A nanobody against holo-[acyl-carrier-protein] synthase

The nanobody covers a patch of helices and connecting loops on holo-[acyl-carrier-protein] synthase from Thermus thermophilus. On this surface, leucines, a proline and a phenylalanine lie among charged and polar side chains.

Target sequence: MIVALGADLVEIARVERLLSRHGERALRRLFHEEEVAYALARQNPFPSLAARLAAKEAFQKCWPESLSWKEVWVGMEGKRPALRFAPRIEARMAEEGLFAHLSLSHERSHALAVVVLEARARGGG

Starting nanobody: QLQLVESGGGLVQAGGSMRLSCAASRNVGILVWGWHRQAPGKQRELVAKIIVSATFYADSVKGRFTISRDNTKNTVYLQMNSLKVEDTAVYYCAALVEGRTENYWGQGTQVTVSS

Structure prediction before any mutation:
């Protein structure tokens, strides 16, 4: 059963400006090391970074508590992006039978993330 | 418009060291610097990248090569240590300018490692 939906659109130039103005501090505050490594492997890292920022915001729209930037990040499962979570978030999702689905897209100026939060039947039943 | 000029290439013995430099012709908003290389008969491959202070290295050069930048000189460097014959290639500087989606490229500098 779908219990939440979040979407977020991030201007790629916004990420460029954040890193141009704030450098290492912004890079390390906003992005998990796994996300930075993935983006640097791309020819242009900024669409990937913008999509990852959008993913965190989209998930935040599905989640009742305020989250820090590194408590939710995008990892790769094979060729597909997937959300990763800090242990406290992952434990709560497991306790409540929650699963997050992620889709990313970008064009020249913006990146989009969509998150669907699904509740599945608890294993007792 | 923007020109990238590599320098520092040449001939070196295996086990030696060499430092490449790449200077941009104008002070523009370069967000990402990179070094790529192309050996004869092979495709161009990424060697190293730097965004701010975060770096990426190809596995074949990790621990031997170091990328760095000097924003006051609008220049990127590649320090190459423990050079191997397999490092022989034309080395290209790449720059991604703020607001652009594609790299600017230099004309390349030859690095030849002799045994």

All structures and binding effects described here are computed, and none has been measured. Residues are numbered sequentially along each chain, without an antibody numbering scheme.

In the starting model, the binder's CDR1 loop lies against target Pro45 and Phe46, CDR2 spans from target Glu24 to Leu40, and CDR3 reaches target Glu16 and Asn44. Each mutant is made from the best binder so far, called the reference, and compared with it.

1. Changing leucine 31 to methionine has no appreciable predicted effect. In CDR1, Leu31 rests against target Glu16, Ser20 and Phe46. Methionine, also nonpolar but more flexible, keeps these neighbours and adds target Leu19 without evident benefit, so leucine stays.

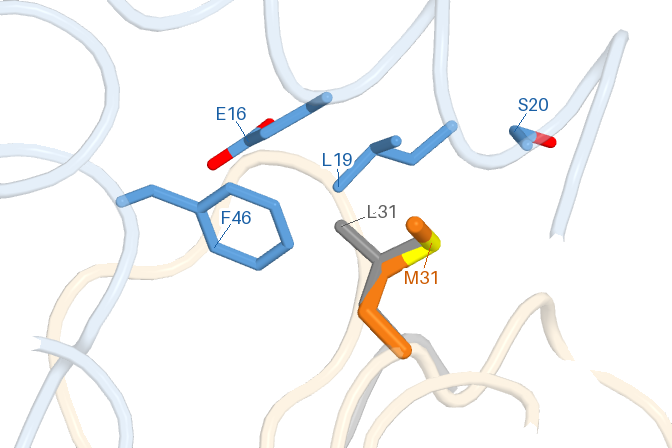
Leucine 31 to methionine, with the old side chain in gray, the new one in orange, and target Glu16, Leu19, Ser20 and Phe46 in blue. Here and below, any dashes link polar atoms that lie close in one sampled model; the discussion ignores those that don't recur across predictions.

2. The edit of serine 53 to arginine is expected to hurt. Ser53 in CDR2 donates a hydrogen bond to target Glu24. Arginine might seem a natural partner for that acid, but the mutant cannot be placed reliably, so contacts offer no explanation. Serine is retained.

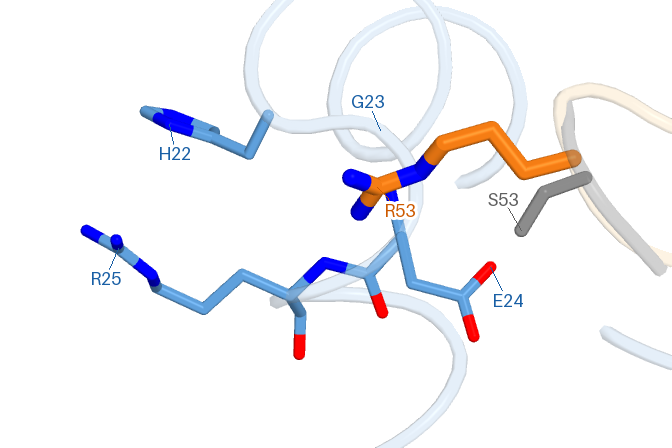
Serine 53 to arginine, laid onto the reference pose beside target His22, Gly23, Glu24 and Arg25.

3. For phenylalanine 56 to leucine, the predicted effect is strongly positive. Both side chains at this CDR2 position meet target Leu40 and Ala41, while elsewhere binder Glu98 gains a hydrogen bond to target Ser20. The smaller residue may let the nanobody settle more comfortably. This mutant becomes the reference.

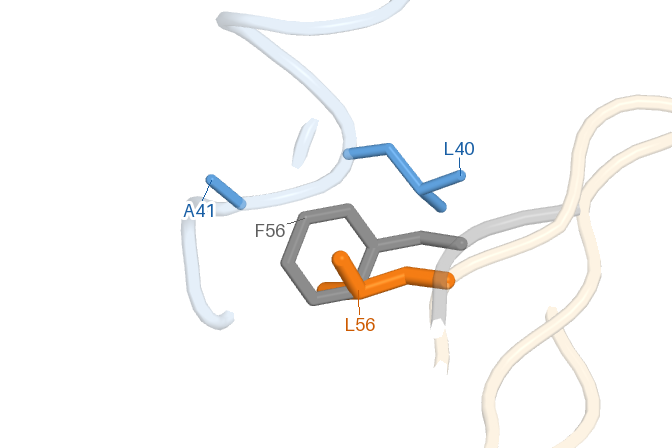
Phenylalanine 56 to leucine, with target Leu40 and Ala41.

4. Changing threonine 101 to glutamate leaves predicted binding about the same. Thr101 in CDR3 only grazes target Asn44, whereas glutamate forms a salt bridge with target Arg108. The cost of drawing both charges away from water may cancel their attraction. The edit is not kept.

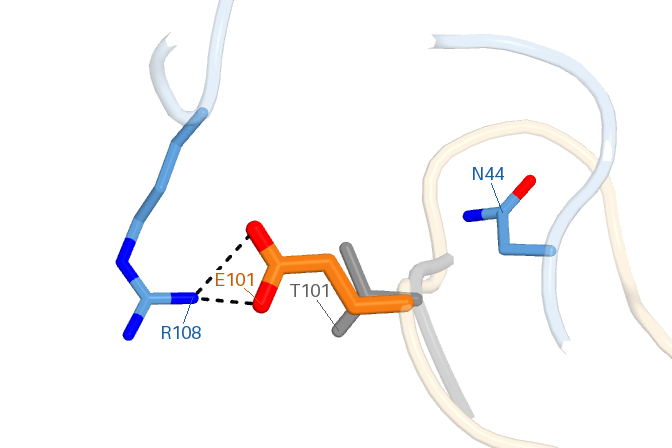
Threonine 101 to glutamate, with target Asn44 and Arg108.

5. Serine 53 to glycine is expected to hurt badly. The hydrogen bond to target Glu24 disappears, as does that between binder Glu98 and target Ser20. New contacts from binder Ile51 and Val52 do not compensate. Glycine may also loosen the loop, and the reference keeps serine.

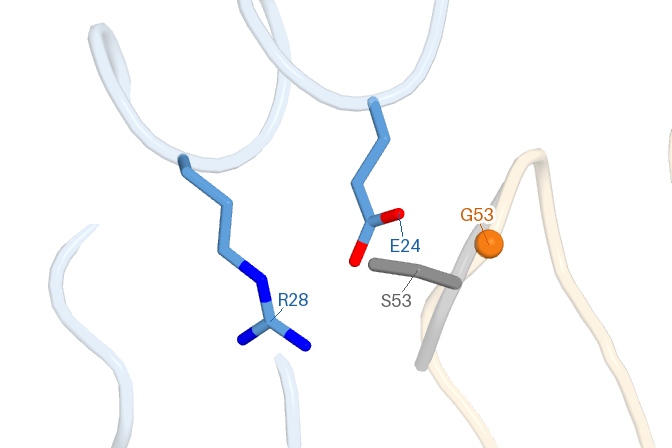
Serine 53 to glycine, with target Glu24 and Arg28.

6. The predicted effect of valine 52 to phenylalanine is positive. Valine in CDR2 touches target Gly23 and Glu24, and the ring extends this contact to Leu19 and Leu27, probably burying more nonpolar surface. Binder Val32 also gains contact with target Phe46, and binder Ser53 adds a backbone hydrogen bond to target Glu24. The edit is carried forward.

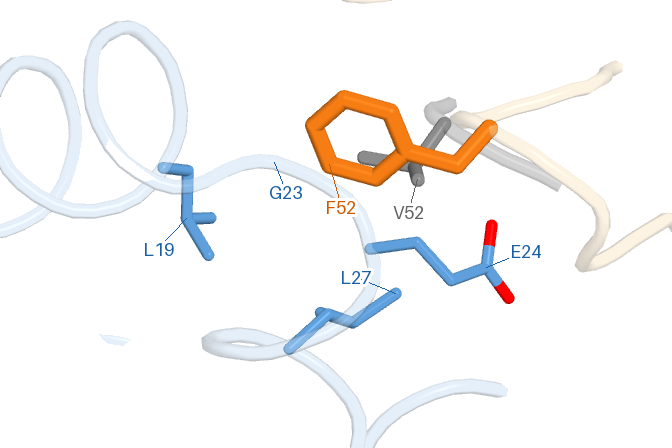
Valine 52 to phenylalanine, with target Leu19, Gly23, Glu24 and Leu27.

7. Together, phenylalanine 52 to isoleucine and threonine 101 to valine have a strongly negative predicted effect. Isoleucine meets the same residues as the ring, and valine, like threonine, only brushes target Asn44. However, binder Lys49 loses its packing against target Leu40, and binder Ser53 loses a hydrogen bond to target Arg28. A shift in CDR2 is plausible, but neither edit can be blamed alone. Both are dropped.

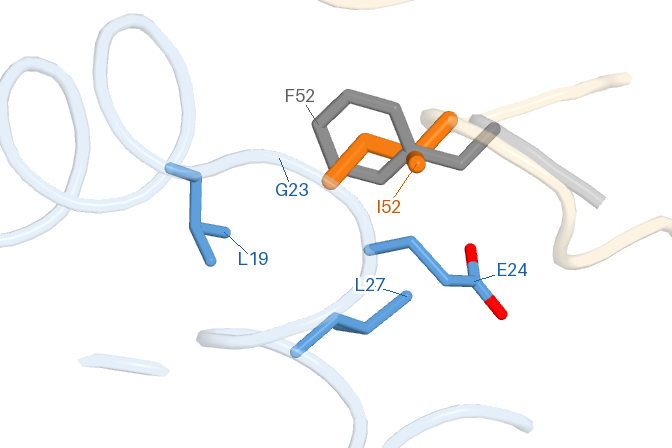
Phenylalanine 52 to isoleucine, with target Leu19, Gly23, Glu24 and Leu27.

8. Pairing phenylalanine 52 to tyrosine with serine 53 to tyrosine is predicted to be neutral. Tyr52 keeps the ring's contacts and adds a hydrogen bond to the backbone of target Leu19. Tyr53 trades serine's hydrogen bonds for packing against target Glu24, Leu27 and Arg28. Binder Ile51 gains target Leu27, but both it and binder Val32 leave target Phe46. Gains and losses may balance, and the reference stands.

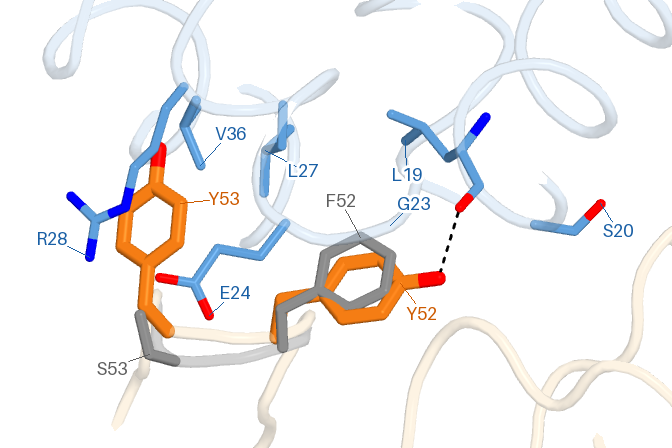
Phenylalanine 52 to tyrosine and serine 53 to tyrosine, with target Leu19, Glu24, Leu27 and Arg28.

9. The mutant combining alanine 54 to glycine and leucine 96 to glutamate has a negative predicted effect. Binder position 54 makes only marginal contact either way. Leu96 in CDR3 lies against target Asn44 and Phe46, which glutamate merely skims, and binder Lys49 loses its hydrogen bond to the backbone of target Gln43. Either a charge beside the aromatic ring or a more flexible CDR2 could be responsible. Neither edit is kept.

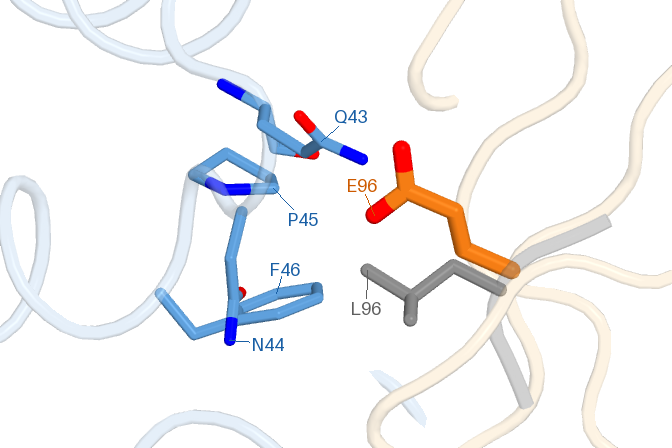
Leucine 96 to glutamate, with target Gln43, Asn44, Pro45 and Phe46.

10. Isoleucine 51 to leucine, made with serine 53 to tyrosine, is expected to help. Binder residue 51 turns from target Leu40 and Phe46 to Leu27, while Tyr53 again replaces hydrogen bonds with packing against target Glu24, Leu27 and Arg28. CDR2 now gathers around target Leu27, which may explain the gain, although the edits' separate contributions are unknown. Both enter the reference.

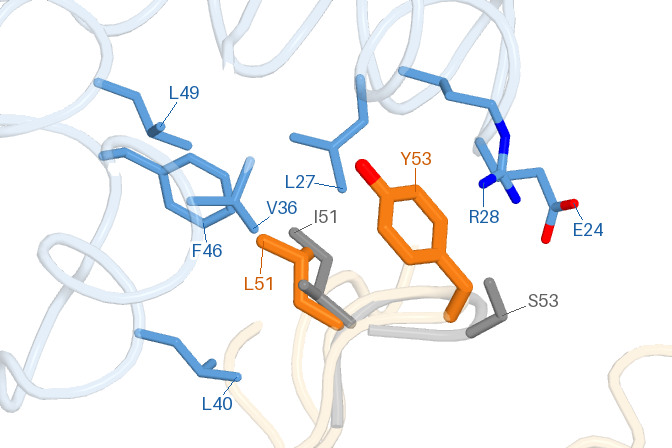
Isoleucine 51 to leucine and serine 53 to tyrosine, with target Glu24, Leu27, Arg28, Leu40 and Phe46.

11. For leucine 31 to tryptophan with valine 32 to tyrosine, the predicted effect is strongly negative. Tryptophan adds contact with target Leu19, and tyrosine gives up target Phe46 while bonding to the backbone of Gln43. Binder Leu51 and Phe52 both lose target Leu27, and binder Leu96 loses target Asn44. The bulkier CDR1 may displace the other loops, and the pair is set aside.

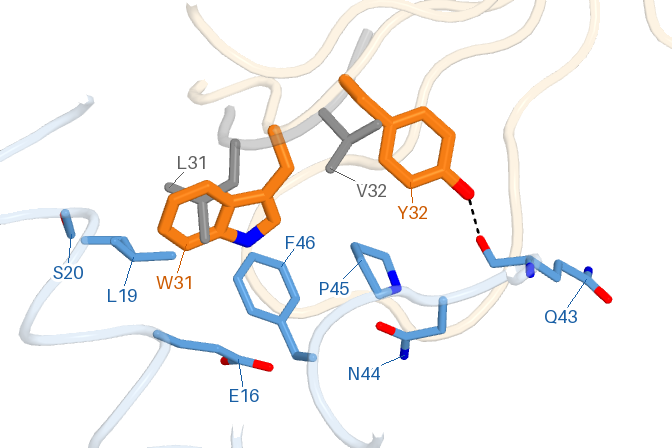
Leucine 31 to tryptophan and valine 32 to tyrosine, with target Leu19, Gln43, Pro45 and Phe46.

12. Changing leucine 31 to arginine is expected to hurt greatly. Arginine retains target Phe46 but loses Glu16 and Ser20, forming no salt bridge with the nearby acid. Binder Glu98 also loses its hold on target Arg17 and Ser20. A long, charged side chain appears to fit poorly here, so leucine remains.

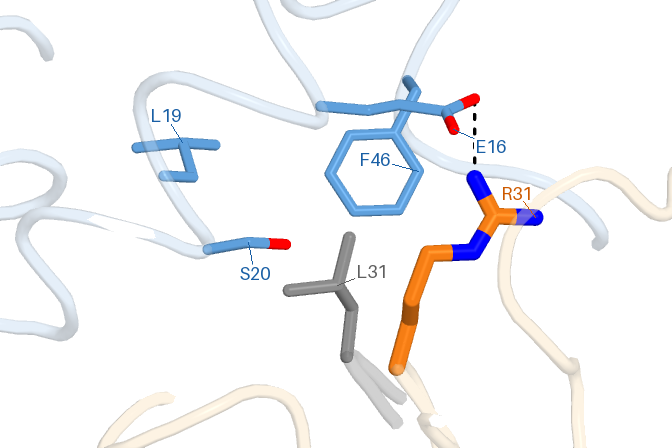
Leucine 31 to arginine, with target Glu16, Leu19, Ser20 and Phe46.

13. Leucine 31 to glutamine and phenylalanine 52 to isoleucine together have a strongly negative predicted effect. In the reference, these positions cover target Phe46 and Leu27, respectively. The mutant has no dependable modelled placement, so the loss cannot be traced to particular contacts. The reference is unchanged.

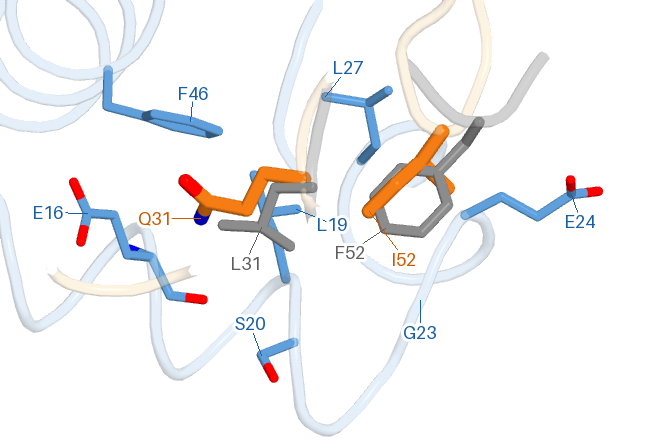
Leucine 31 to glutamine and phenylalanine 52 to isoleucine, laid onto the reference pose near target Glu16, Leu19, Leu27 and Phe46.

14. Combining phenylalanine 52 to valine with glutamate 98 to arginine is expected to hurt. Valine falls short of target Leu19. Arginine in CDR3 still touches target Glu16, but lacks glutamate's contact with target Arg17 and hydrogen bond to Ser20. Either loss could matter, and both edits are discarded.

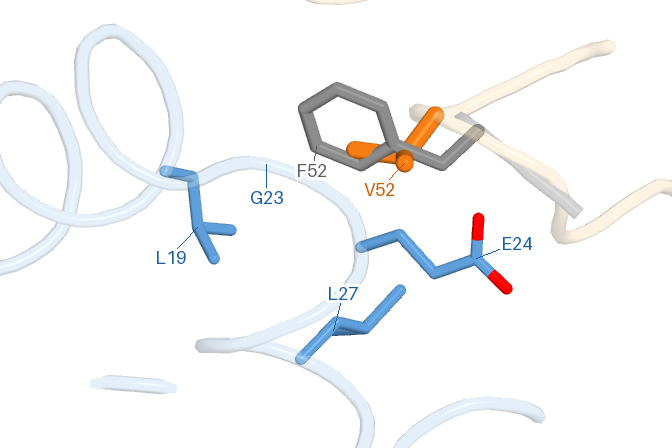
Phenylalanine 52 to valine, with target Leu19, Gly23, Glu24 and Leu27.

15. With leucine 31 to isoleucine, the predicted effect is negative. Isoleucine keeps target Ser20 and Phe46 but loses Glu16, and binder Val32 parts from target Phe46. Since the two isomers share size and nonpolar character, branching close to the backbone is the likely difficulty. Leucine stays.

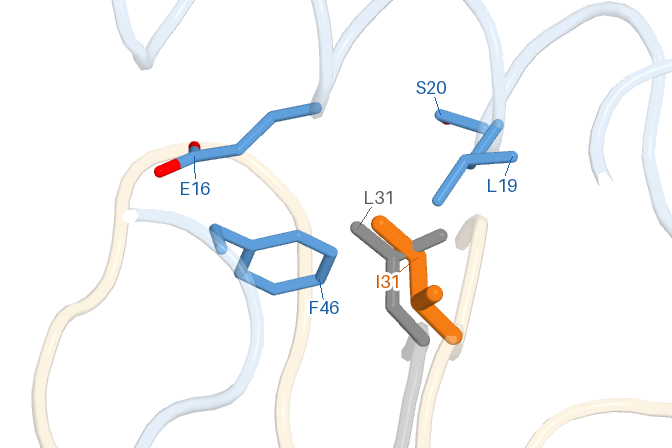
Leucine 31 to isoleucine, with target Glu16, Leu19, Ser20 and Phe46.

16. Phenylalanine 52 to histidine, together with alanine 54 to phenylalanine, is expected to hurt. Histidine exchanges packing against target Leu19 for a hydrogen bond to its backbone. Where alanine made little contact, Phe54 reaches target Glu33, Val36 and Ala37. The more polar ring or the added bulk may outweigh these new contacts, and neither edit is adopted.

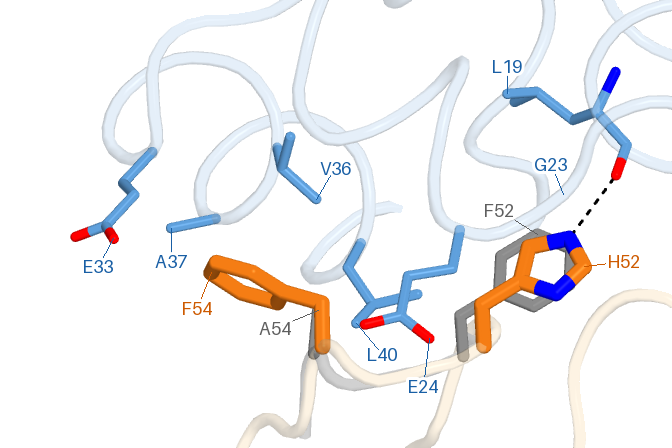
Phenylalanine 52 to histidine and alanine 54 to phenylalanine, with target Leu19, Glu24, Glu33, Val36 and Ala37.

17. Glycine 99 to histidine makes little predicted difference. This CDR3 residue keeps its backbone hydrogen bond to target Glu16, and the new side chain bonds to the same acid and touches target Ala13. Binder Glu98 loses contact with target Arg17, perhaps offsetting these additions. Glycine is retained.

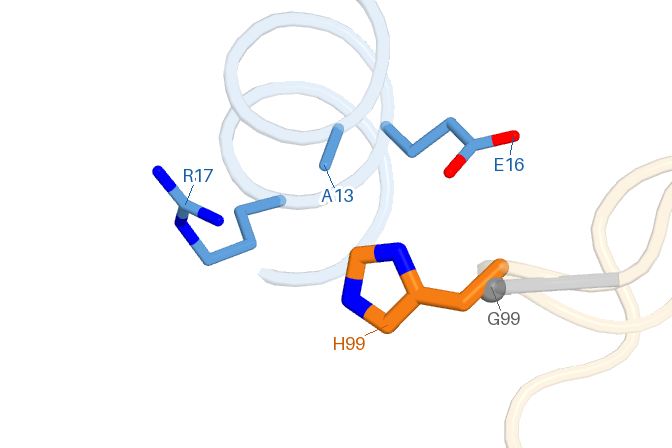
Glycine 99 to histidine, with target Ala13, Glu16 and Arg17.

18. On the present reference, threonine 101 to glutamate is again predicted to be neutral. Faint contacts with target Gln43 and Asn44 give way to a salt bridge with target Arg108. The ion pair brings no clear advantage in either background, so threonine remains.

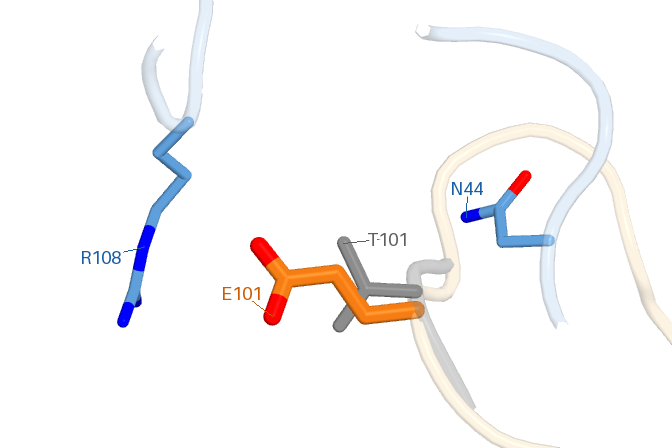
Threonine 101 to glutamate, with target Asn44 and Arg108.

19. The predicted effect of tyrosine 53 to isoleucine is negative. Tyrosine spans target Glu24, Leu27 and Arg28, whereas isoleucine reaches only Glu24. Nonpolar character alone seems a poor substitute for the ring's length and broad face. The reference keeps tyrosine.

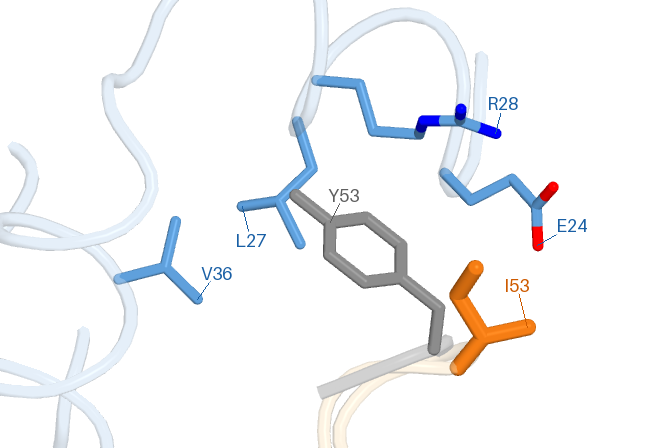
Tyrosine 53 to isoleucine, with target Glu24, Leu27, Arg28 and Val36.

The best design overall is mutant 10, which has a confidently modelled interface and is predicted to bind far better than the start. It carries isoleucine 51 to leucine, valine 52 to phenylalanine, serine 53 to tyrosine and phenylalanine 56 to leucine.

Final nanobody: QLQLVESGGGLVQAGGSMRLSCAASRNVGILVWGWHRQAPGKQRELVAKILFYATLYADSVKGRFTISRDNTKNTVYLQMNSLKVEDTAVYYCAALVEGRTENYWGQGTQVTVSS

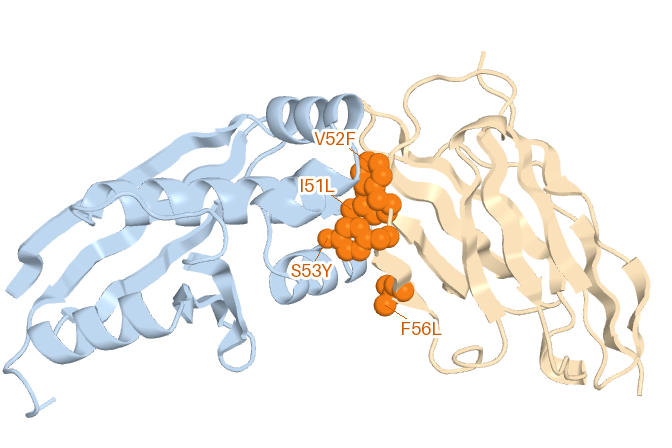
The whole final complex, with the target in pale blue, the binder in pale orange and the side chains that differ from the start as orange spheres.

Against this target, the predictions favor closely fitted, largely nonpolar packing from CDR2. The clearest preferences are binder Leu56 against target Leu40 and Ala41, and binder Phe52 across target Leu19, Gly23, Glu24 and Leu27. Binder Leu51 and Tyr53 are favored as a pair around target Leu27. Position 53 seems to need either a broad ring or serine's hydrogen bonding, since glycine, arginine and isoleucine each fall below their reference.

Around target Phe46, the predictions favor leucine or methionine at binder position 31, alongside the retained Val32 and Leu96. Polar links complete the modelled interface: binder Lys49 bonds to the target backbone at Leu40, Arg42 and Gln43, binder Glu98 to target Ser20, and the backbone of binder Gly99 to target Glu16.

The predictions argue against arginine or isoleucine at binder position 31. On the less direct evidence of paired edits, they also discourage bulky aromatics at 31 and 32, an acid at 96, arginine at 98, and isoleucine or histidine at 52. Extra polar contacts from positions 99 and 101 are tolerated, but are expected to add little.